# Mutating a nanobody against a PilZ domain protein

The target is a PilZ domain-containing protein from Sphingomonadales, possibly just one domain of it, and the binder is a 118-residue nanobody.

Target sequence: MNAVFYSRPATPQRQREGERKSVRMIASIRERSATAHDAVISDLSRTGCRVSNIFLRAGNPIWVRFGHLAPIESRVIWARSDIAGIRFEHPLHPAVLDHITNRVAR

Starting design: QVQLVESGGGLVQPGGSLRLSCAASGFTFSNYLMNWYRQVPGQGLEWVTSIDDEGDAAYADSVKGRFTVSRDNPKSTVSLQMNSLKPEDTGVYYCMAVDLRNLNVYHWGQGTQVTVSS

The two are predicted to dock like this:
């Protein structure tokens, strides 16, 4: 039988939440009550990413937008100069991560 | 109730083509990331392609240039055109939808069999 049931976990046991993909892409980052700025995204995973070309403060909430997708609620975990480590408030579904990292540019 | 129904699978020779379709109901189709997954014999579930709410597509490396995903929001359908099919494309193909406004909400179809064999 070739069925996939609704109760199937979205995160198979083999897929680690911290698994990072080495990428280099532009995303729009907005802080609370501020305008959005483009930043370079790297080391992207379901749970977070590394950003550069932007000055952020550890502990601050931010919204990361990959292309035109809905903004992803995130938090700055550490910041040093124009580089920061970001954690998404909710892990991305594996399909969302695959979409972001494999999409044909617009 | 939420429903995703795949169709268009079958038996095809290597080098052939098939077009899969997925009919959706019970949710606001235009707000969803639509995906195709496949279960290949002897392997786990594999992401194949996705198309977002604005029509931007993404493809796994193994299918780039051979497969094309498209969506028709008025008809609540997503389609997968599969060209230059290979035996390794054999598997059960599933439609899957992720709510782009609430990434914890997702729905699976029941699958359609694709067999590529001489």
């Amino acid at each position: 039988m070739n069925a996939v049931f609704y109760s199937r976990p979205a995160t198979p046991q083999r897929q680690r939440e911290g698994e990072r993909k080495s990428v280099r892409m532009i995303a729009s980052i907005r802080e609370r009550s501020a305008t959005a700025h483009d930043a370079v995204i790297s080391d992207l995973s379901r749970t977070g990413c590394r950003v550069s070309n932007i000055f952020l403060r550890a502990g601050n909430p931010i919204w990361v937008r990959f292309g035109h997708l809905a903004p992803i609620e995130s938090r700055v975990i550490w910041a040093r100069s124009d580089i920061a480590g970001i954690r998404f408030e909710h892990p991305l579904h594996p399909a969302v991560l695959d979409h972001i990292t494999n999409r044909v540019a617009r | 109730q939420v429903q995703l129904v795949e169709s268009g699978g079958g038996l095809v020779q290597p080098g052939g083509s098939l077009r899969l379709s997925c009919a959706a109901s019970g949710f606001t189709f235009s707000n969803y990331l639509m995906n195709w997954y496949r279960q290949v014999p002897g392997q786990g579930l594999e992401w194949v392609t996705s198309i977002d709410d604005e029509g931007d597509a993404a493809y796994a490396d193994s299918v780039k240039g051979r497969f094309t995903v498209s969506r028709d929001n008025p008809k609540s359908t997503v389609s997968l055109q599969m060209n230059s099919l290979k035996p390794e494309d054999t598997g059960v193909y599933y439609c899957m939808a992720v709510d782009l406004r609430n990434l914890n909400v997702y729905h699976w179809g029941q699958g359609t069999q694709v067999t590529v064999s001489s």

The starting design sits on a short target helix carrying A95, V96, D98 and H99, and on the loops beside it. Its CDR1 residue L33 and framework residues Y37 and W47 rest on the helix. CDR2 surrounds the target's H99 and reaches out to H68 and the stretch from N102 to R106, while CDR3 leans on the target's H93.

Numbering runs sequentially along each chain rather than following an antibody scheme, and every mutation is in the binder. All structures and outcomes here are computed predictions, with no experiment to confirm them.

## Trial 1: N35V + E54Y

N35 in CDR1 only grazes the target's A95. E54 in CDR2 lies against the target's H68 and forms a salt bridge with its R106. The double mutant is predicted to bind more tightly and becomes the working design.

V35 and the binder's W47 now pack on A95, and Y54 stays on H68. The salt bridge goes, as do the hydrogen bonds from binder D52 to H68 and from binder A57 to the V104 backbone. Added nonpolar contact may outweigh these losses, though neither mutation can be credited alone.

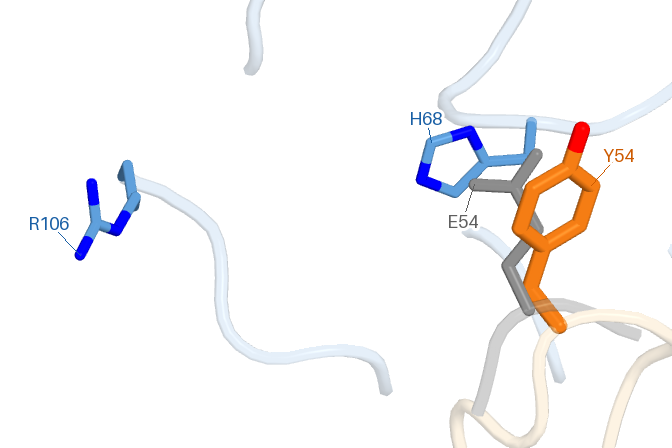
E54Y near target H68 and R106, with the old side chain in gray, the new one in orange and the target's residues in blue. In every panel, a dashed line is a polar contact in that particular model; the discussion ignores those that don't recur across predictions.

## Trial 2: Y54H + A58T

Y54 rests on the target's H68, and A58, also in CDR2, nestles against its H99, N102 and R103. Computed binding drops sharply, and the pair is discarded.

H54 adds a hydrogen bond to H68, and T58 adds one to H99. The contacts look richer, so they do not explain the drop.

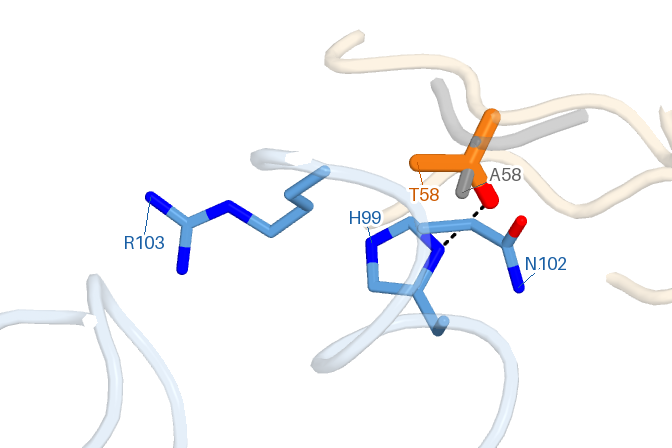
A58T beside target H99, N102 and R103.

## Trial 3: D56W + A58T + M96Y

D56 in CDR2 brushes the target's H68 and H99, A58 sits against H99, N102 and R103, and M96 in CDR3 touches H93. The combination is expected to reduce affinity greatly and is not kept.

W56 finds the target's R103, T58 again bonds to H99, and Y96 touches P12 and hydrogen-bonds to H93. The binder's W47 leaves A95. Enlarging three side chains at once may unsettle the fit.

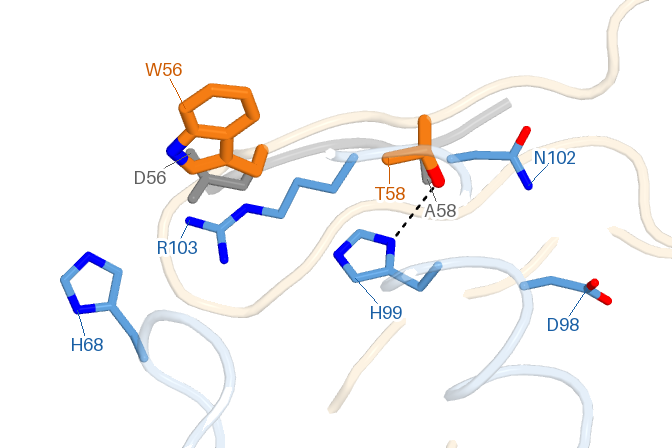
A58T and D56W among target H68, D98, H99, N102 and R103.

## Trial 4: S50K + Y59R

Both positions are in CDR2. S50 packs against the target's H99 and hydrogen-bonds to it, while Y59 has only marginal contact with N102. This variant is predicted to bind far more weakly and is set aside.

No reliable bound structure emerges. A long lysine may not fit where serine meets H99, and extra positive charge may be unwelcome near the target's arginines.

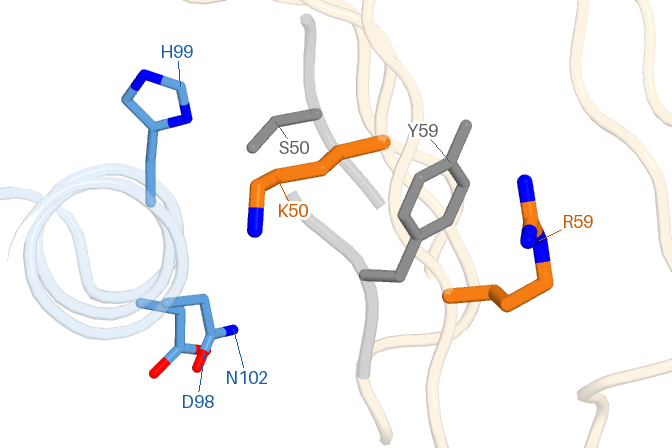
S50K and Y59R with target D98, H99 and N102.

## Trial 5: L33F + Y54L

L33 lies across the target's V96 and H99, and Y54 covers H68. Computed binding goes down steeply, so the working design stays.

F33 extends to A95 and L54 still touches H68, but the binder's D52 loses both its packing and its hydrogen bond with H99. The larger ring at 33 may disrupt that pairing.

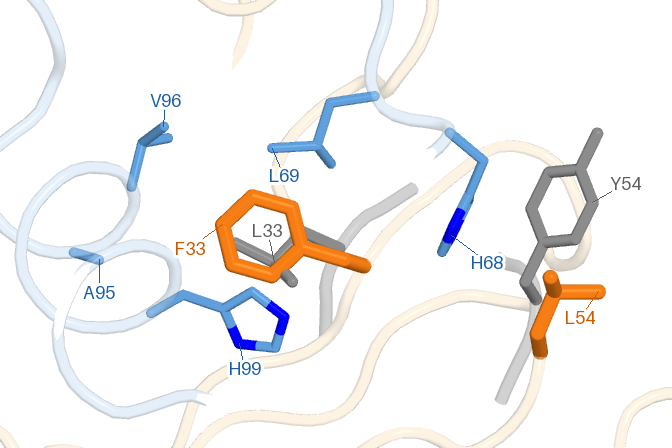
L33F and Y54L against target H68, L69, A95, V96 and H99.

## Trial 6: Y59A

Y59 hardly touches the target's N102. Trimming it to alanine leaves predicted affinity about the same, and the mutation is not carried forward from this trial.

A59 forms a backbone-to-backbone hydrogen bond with N102, and the binder's A57 regains its own with V104. The tyrosine ring appears dispensable, since this edge can pair through its main chain.

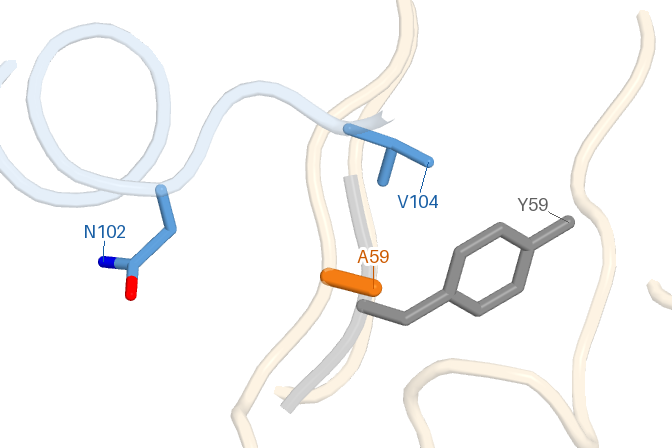
Y59A next to target N102 and V104.

## Trial 7: D52H + Y54I + L103Y

D52 hydrogen-bonds to the target's H99 and Y54 rests on H68. The binder's L103, in CDR3, skims the target's I72, L92, H93 and V96. Together the mutations are expected to reduce affinity, and they are dropped.

H52 trades H99 for L69 and H68, bonding to the latter's backbone, and I54 stays on H68. Y103 packs on I72, L92 and V96 and bonds to the A70 backbone, while the binder's L100 leaves L69. Losing the link to H99 is one plausible cause.

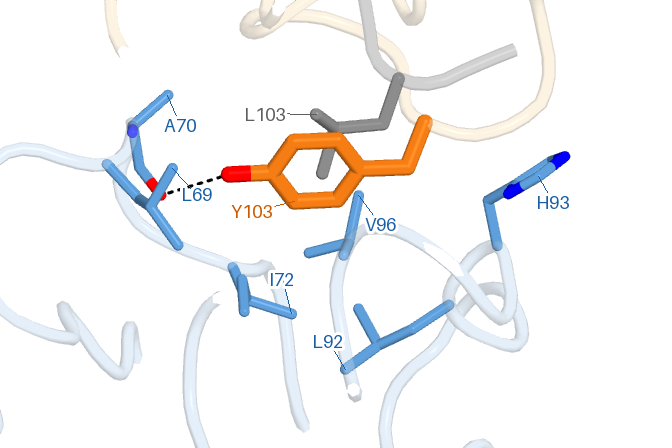
L103Y among target L69, A70, I72, L92, H93 and V96.

## Trial 8: L33F

Here only L33, on the target's V96 and H99, changes. The variant is predicted to bind more weakly and is rejected.

F33 spreads onto L69 and A95, but the binder's D52 again lets go of H99, and its L100 loses L69. The ring seems to gain contacts at its neighbors' expense. The steeper fall in trial 5 suggests that Y54L carries an additional cost.

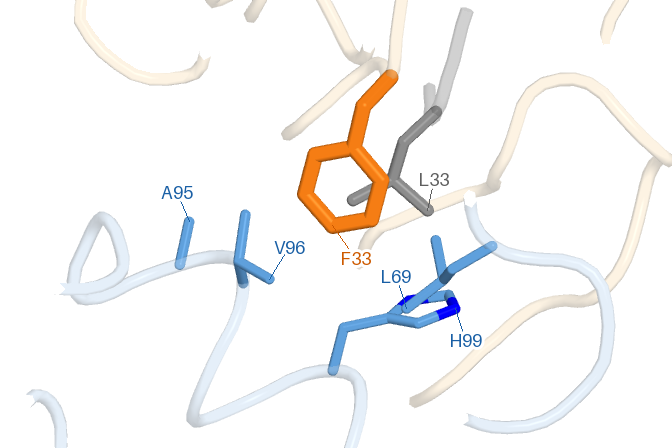
L33F with target L69, A95, V96 and H99.

## Trial 9: S50T + Y54F + D56S

S50 bonds to the target's H99, Y54 packs on H68, and D56 lightly touches both. Computed binding falls a long way, and none of the three is kept.

T50 and F54 preserve the old contacts, S56 remains peripheral, and the binder's W47 slips off A95. Such small differences leave the size of the loss unexplained.

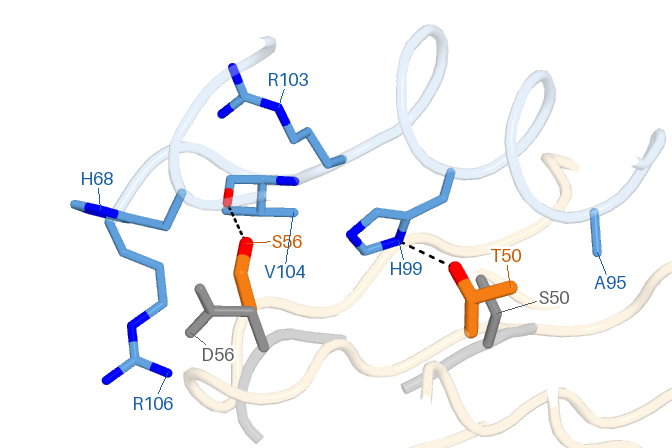
D56S and S50T near target H68, A95, H99, R103, V104 and R106.

## Trial 10: V35N + Y59A + Y106N

V35 packs on the target's A95, Y59 grazes N102, and the binder's Y106, in CDR3, leans on H93. This set is expected to enhance affinity and becomes the working design.

N35 and N106 make only faint contact, and the binder's L45, W47 and M96 lose packing on P12, A95 and H93, respectively. Meanwhile A59 and A57 pair with the backbone of target N102 and V104, and D56 meets R103. Y59A alone gives that pairing without a predicted gain, so the other mutations probably contribute, though the contacts do not show how.

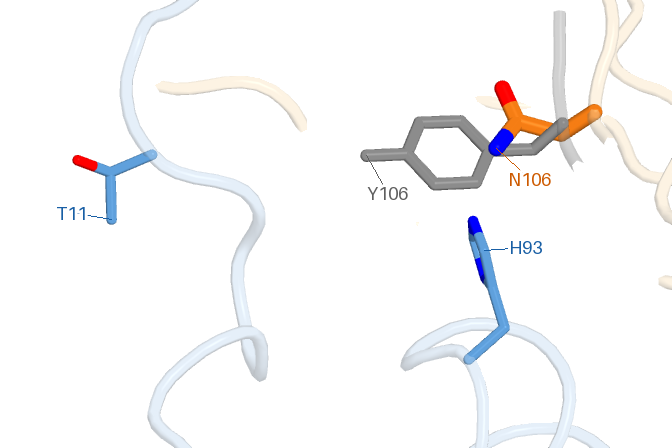
Y106N beside target T11 and H93.

## Trial 11: Y54E + L100M

Y54 sits on the target's H68, and L100 in CDR3 on L69. With both replaced, computed binding goes down, so the working design stands.

E54 keeps H68 and makes a backbone hydrogen bond with the target's R106, without recovering the original salt bridge. M100 keeps L69. Other packing shifts both ways, and the binder's D56 loses a hydrogen bond to H68. The result fits a preference for tyrosine at 54, but L100M could also be responsible.

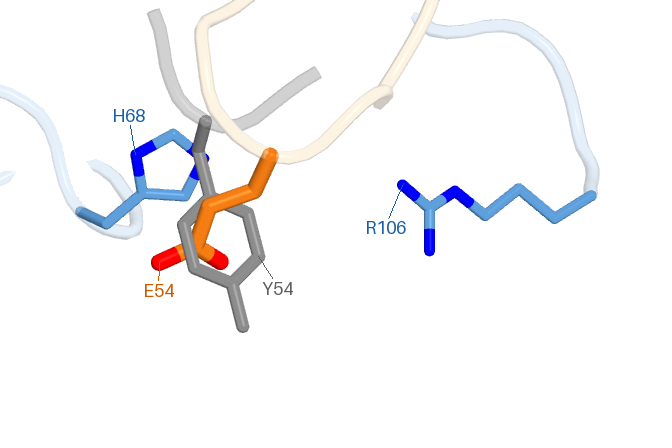
Y54E with target H68 and R106.

## Trial 12: L103Q

The binder's L103 sits loosely beside the target's L92, H93 and V96. With glutamine there, the nanobody is predicted to bind more tightly, and this becomes the working design.

Q103 packs on those same residues and hydrogen-bonds to the H93 backbone. Its slender side chain probably fits the surface while placing an amide against a main-chain group that leucine cannot satisfy.

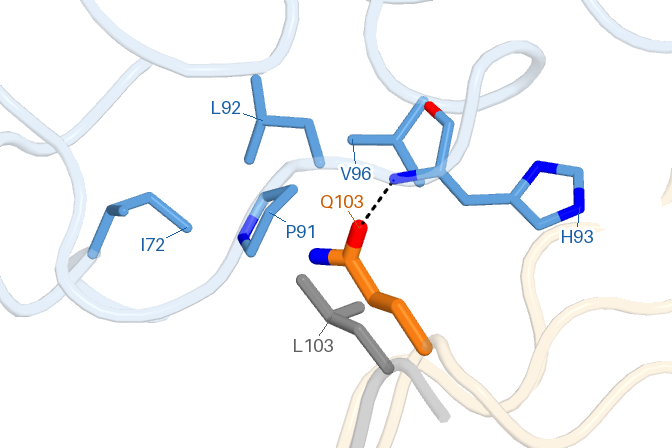
L103Q among target I72, P91, L92, H93 and V96.

## Trial 13: A58T

A58 is tucked against the target's H99 and N102. Threonine on its own is expected to reduce affinity and is not adopted.

T58 bonds to H99 and touches R103, but the binder's S50 loses its bond to H99, and A57 and A59 lose their backbone pairing with the target. The branched side chain probably needs more room than this spot offers, which may also contribute in trials 2 and 3.

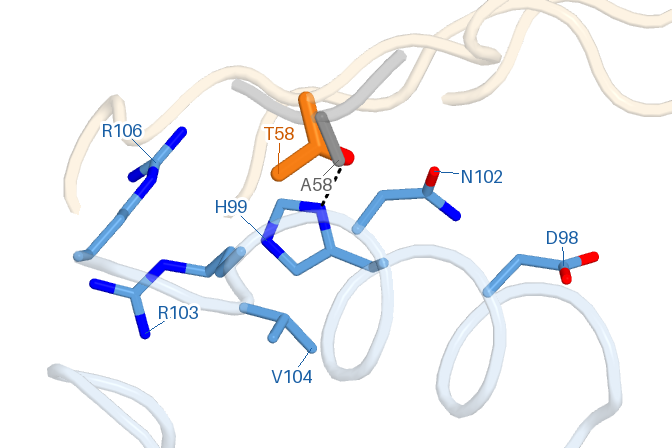
A58T with target D98, H99, N102, R103, V104 and R106.

## Trial 14: S50F

S50 holds the target's H99 through packing and a hydrogen bond. Computed binding plunges with phenylalanine, and the working design is unchanged.

As in trial 4, the complex cannot be modelled with confidence. The ring removes the hydroxyl and is probably too large for the space.

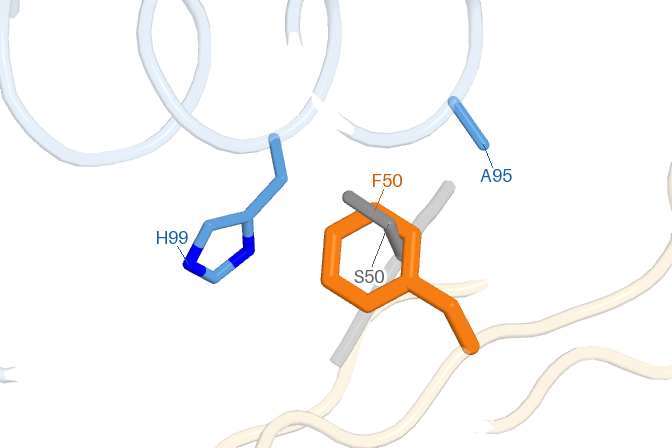
S50F near target A95 and H99.

## Trial 15: I51M

I51 in CDR2 scarcely reaches the target's H99. Predicted affinity is essentially unchanged, so isoleucine stays.

M51 is just as remote, suggesting that this side chain has little role at the interface.

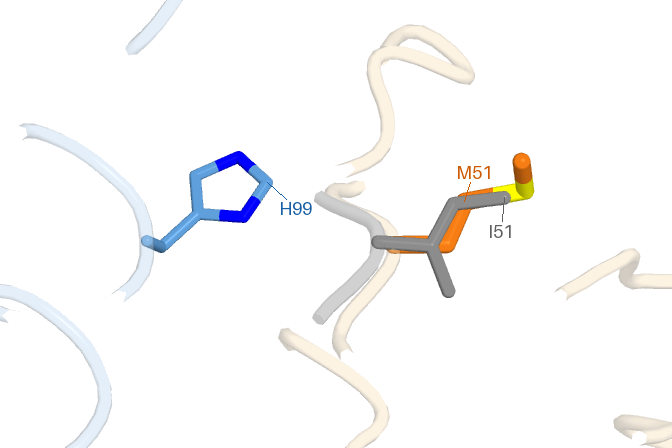
I51M and target H99.

## Trial 16: V98L

V98 in CDR3 packs on the target's H93. The leucine variant is predicted to bind about as tightly and is not kept.

L98 holds the same contact, while the binder's Y37 loses A95 and its Q103 loses L92. The extra carbon seems to be tolerated without adding anything.

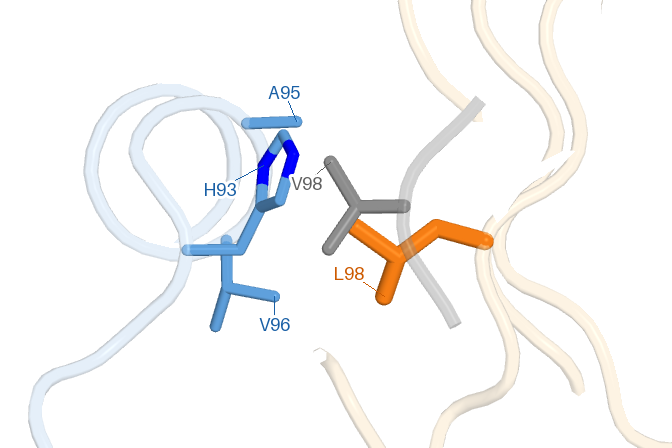
V98L beside target H93, A95 and V96.

## The final design

The best design comes from trial 12 and differs from the start by E54Y + Y59A + L103Q + Y106N. It is predicted to bind far more tightly than the starting design, with a confidently modelled interface.

Final design: QVQLVESGGGLVQPGGSLRLSCAASGFTFSNYLMNWYRQVPGQGLEWVTSIDDYGDAAAADSVKGRFTVSRDNPKSTVSLQMNSLKPEDTGVYYCMAVDLRNQNVNHWGQGTQVTVSS

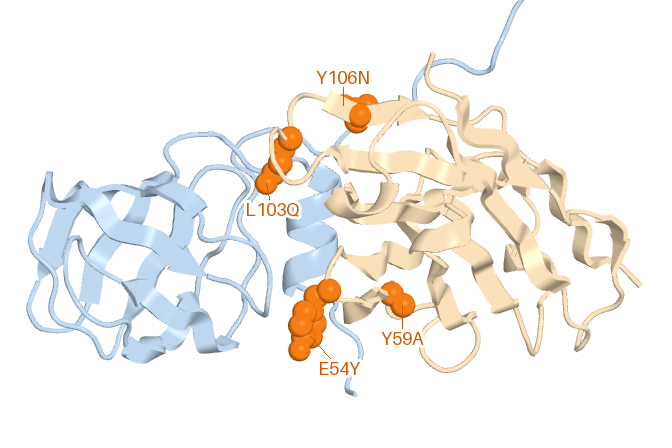
The whole final complex, with the target in pale blue, the binder in pale orange and the side chains that differ from the start as orange spheres.

## What this target wants

The predictions favor close, compact packing around the target's H99. Binder S50 and D52 supply hydrogen bonds, A58 stays small, and L33 covers the helix, flanked by Y37 and W47. Bulk at 33, 50 or 58 is disfavored, even when the new side chain makes extra contacts.

At the target's H68, the predictions lean toward tyrosine at binder position 54, although it is never tested alone. Beside it, D56 bonds to H68 and forms a salt bridge with the target's R106 in the final model. Binder positions 57 and 59 pair with V104 and N102 through the backbone, so alanine suffices.

In CDR3, the clearest single predicted gain is glutamine at 103, which combines packing with a hydrogen bond to the target's H93 backbone. Aliphatic residues at 98 and 100 cover H93 and L69, and position 106 needs no aromatic ring. Throughout, avoid gaining a contact at the cost of the existing bonds to the target's H99.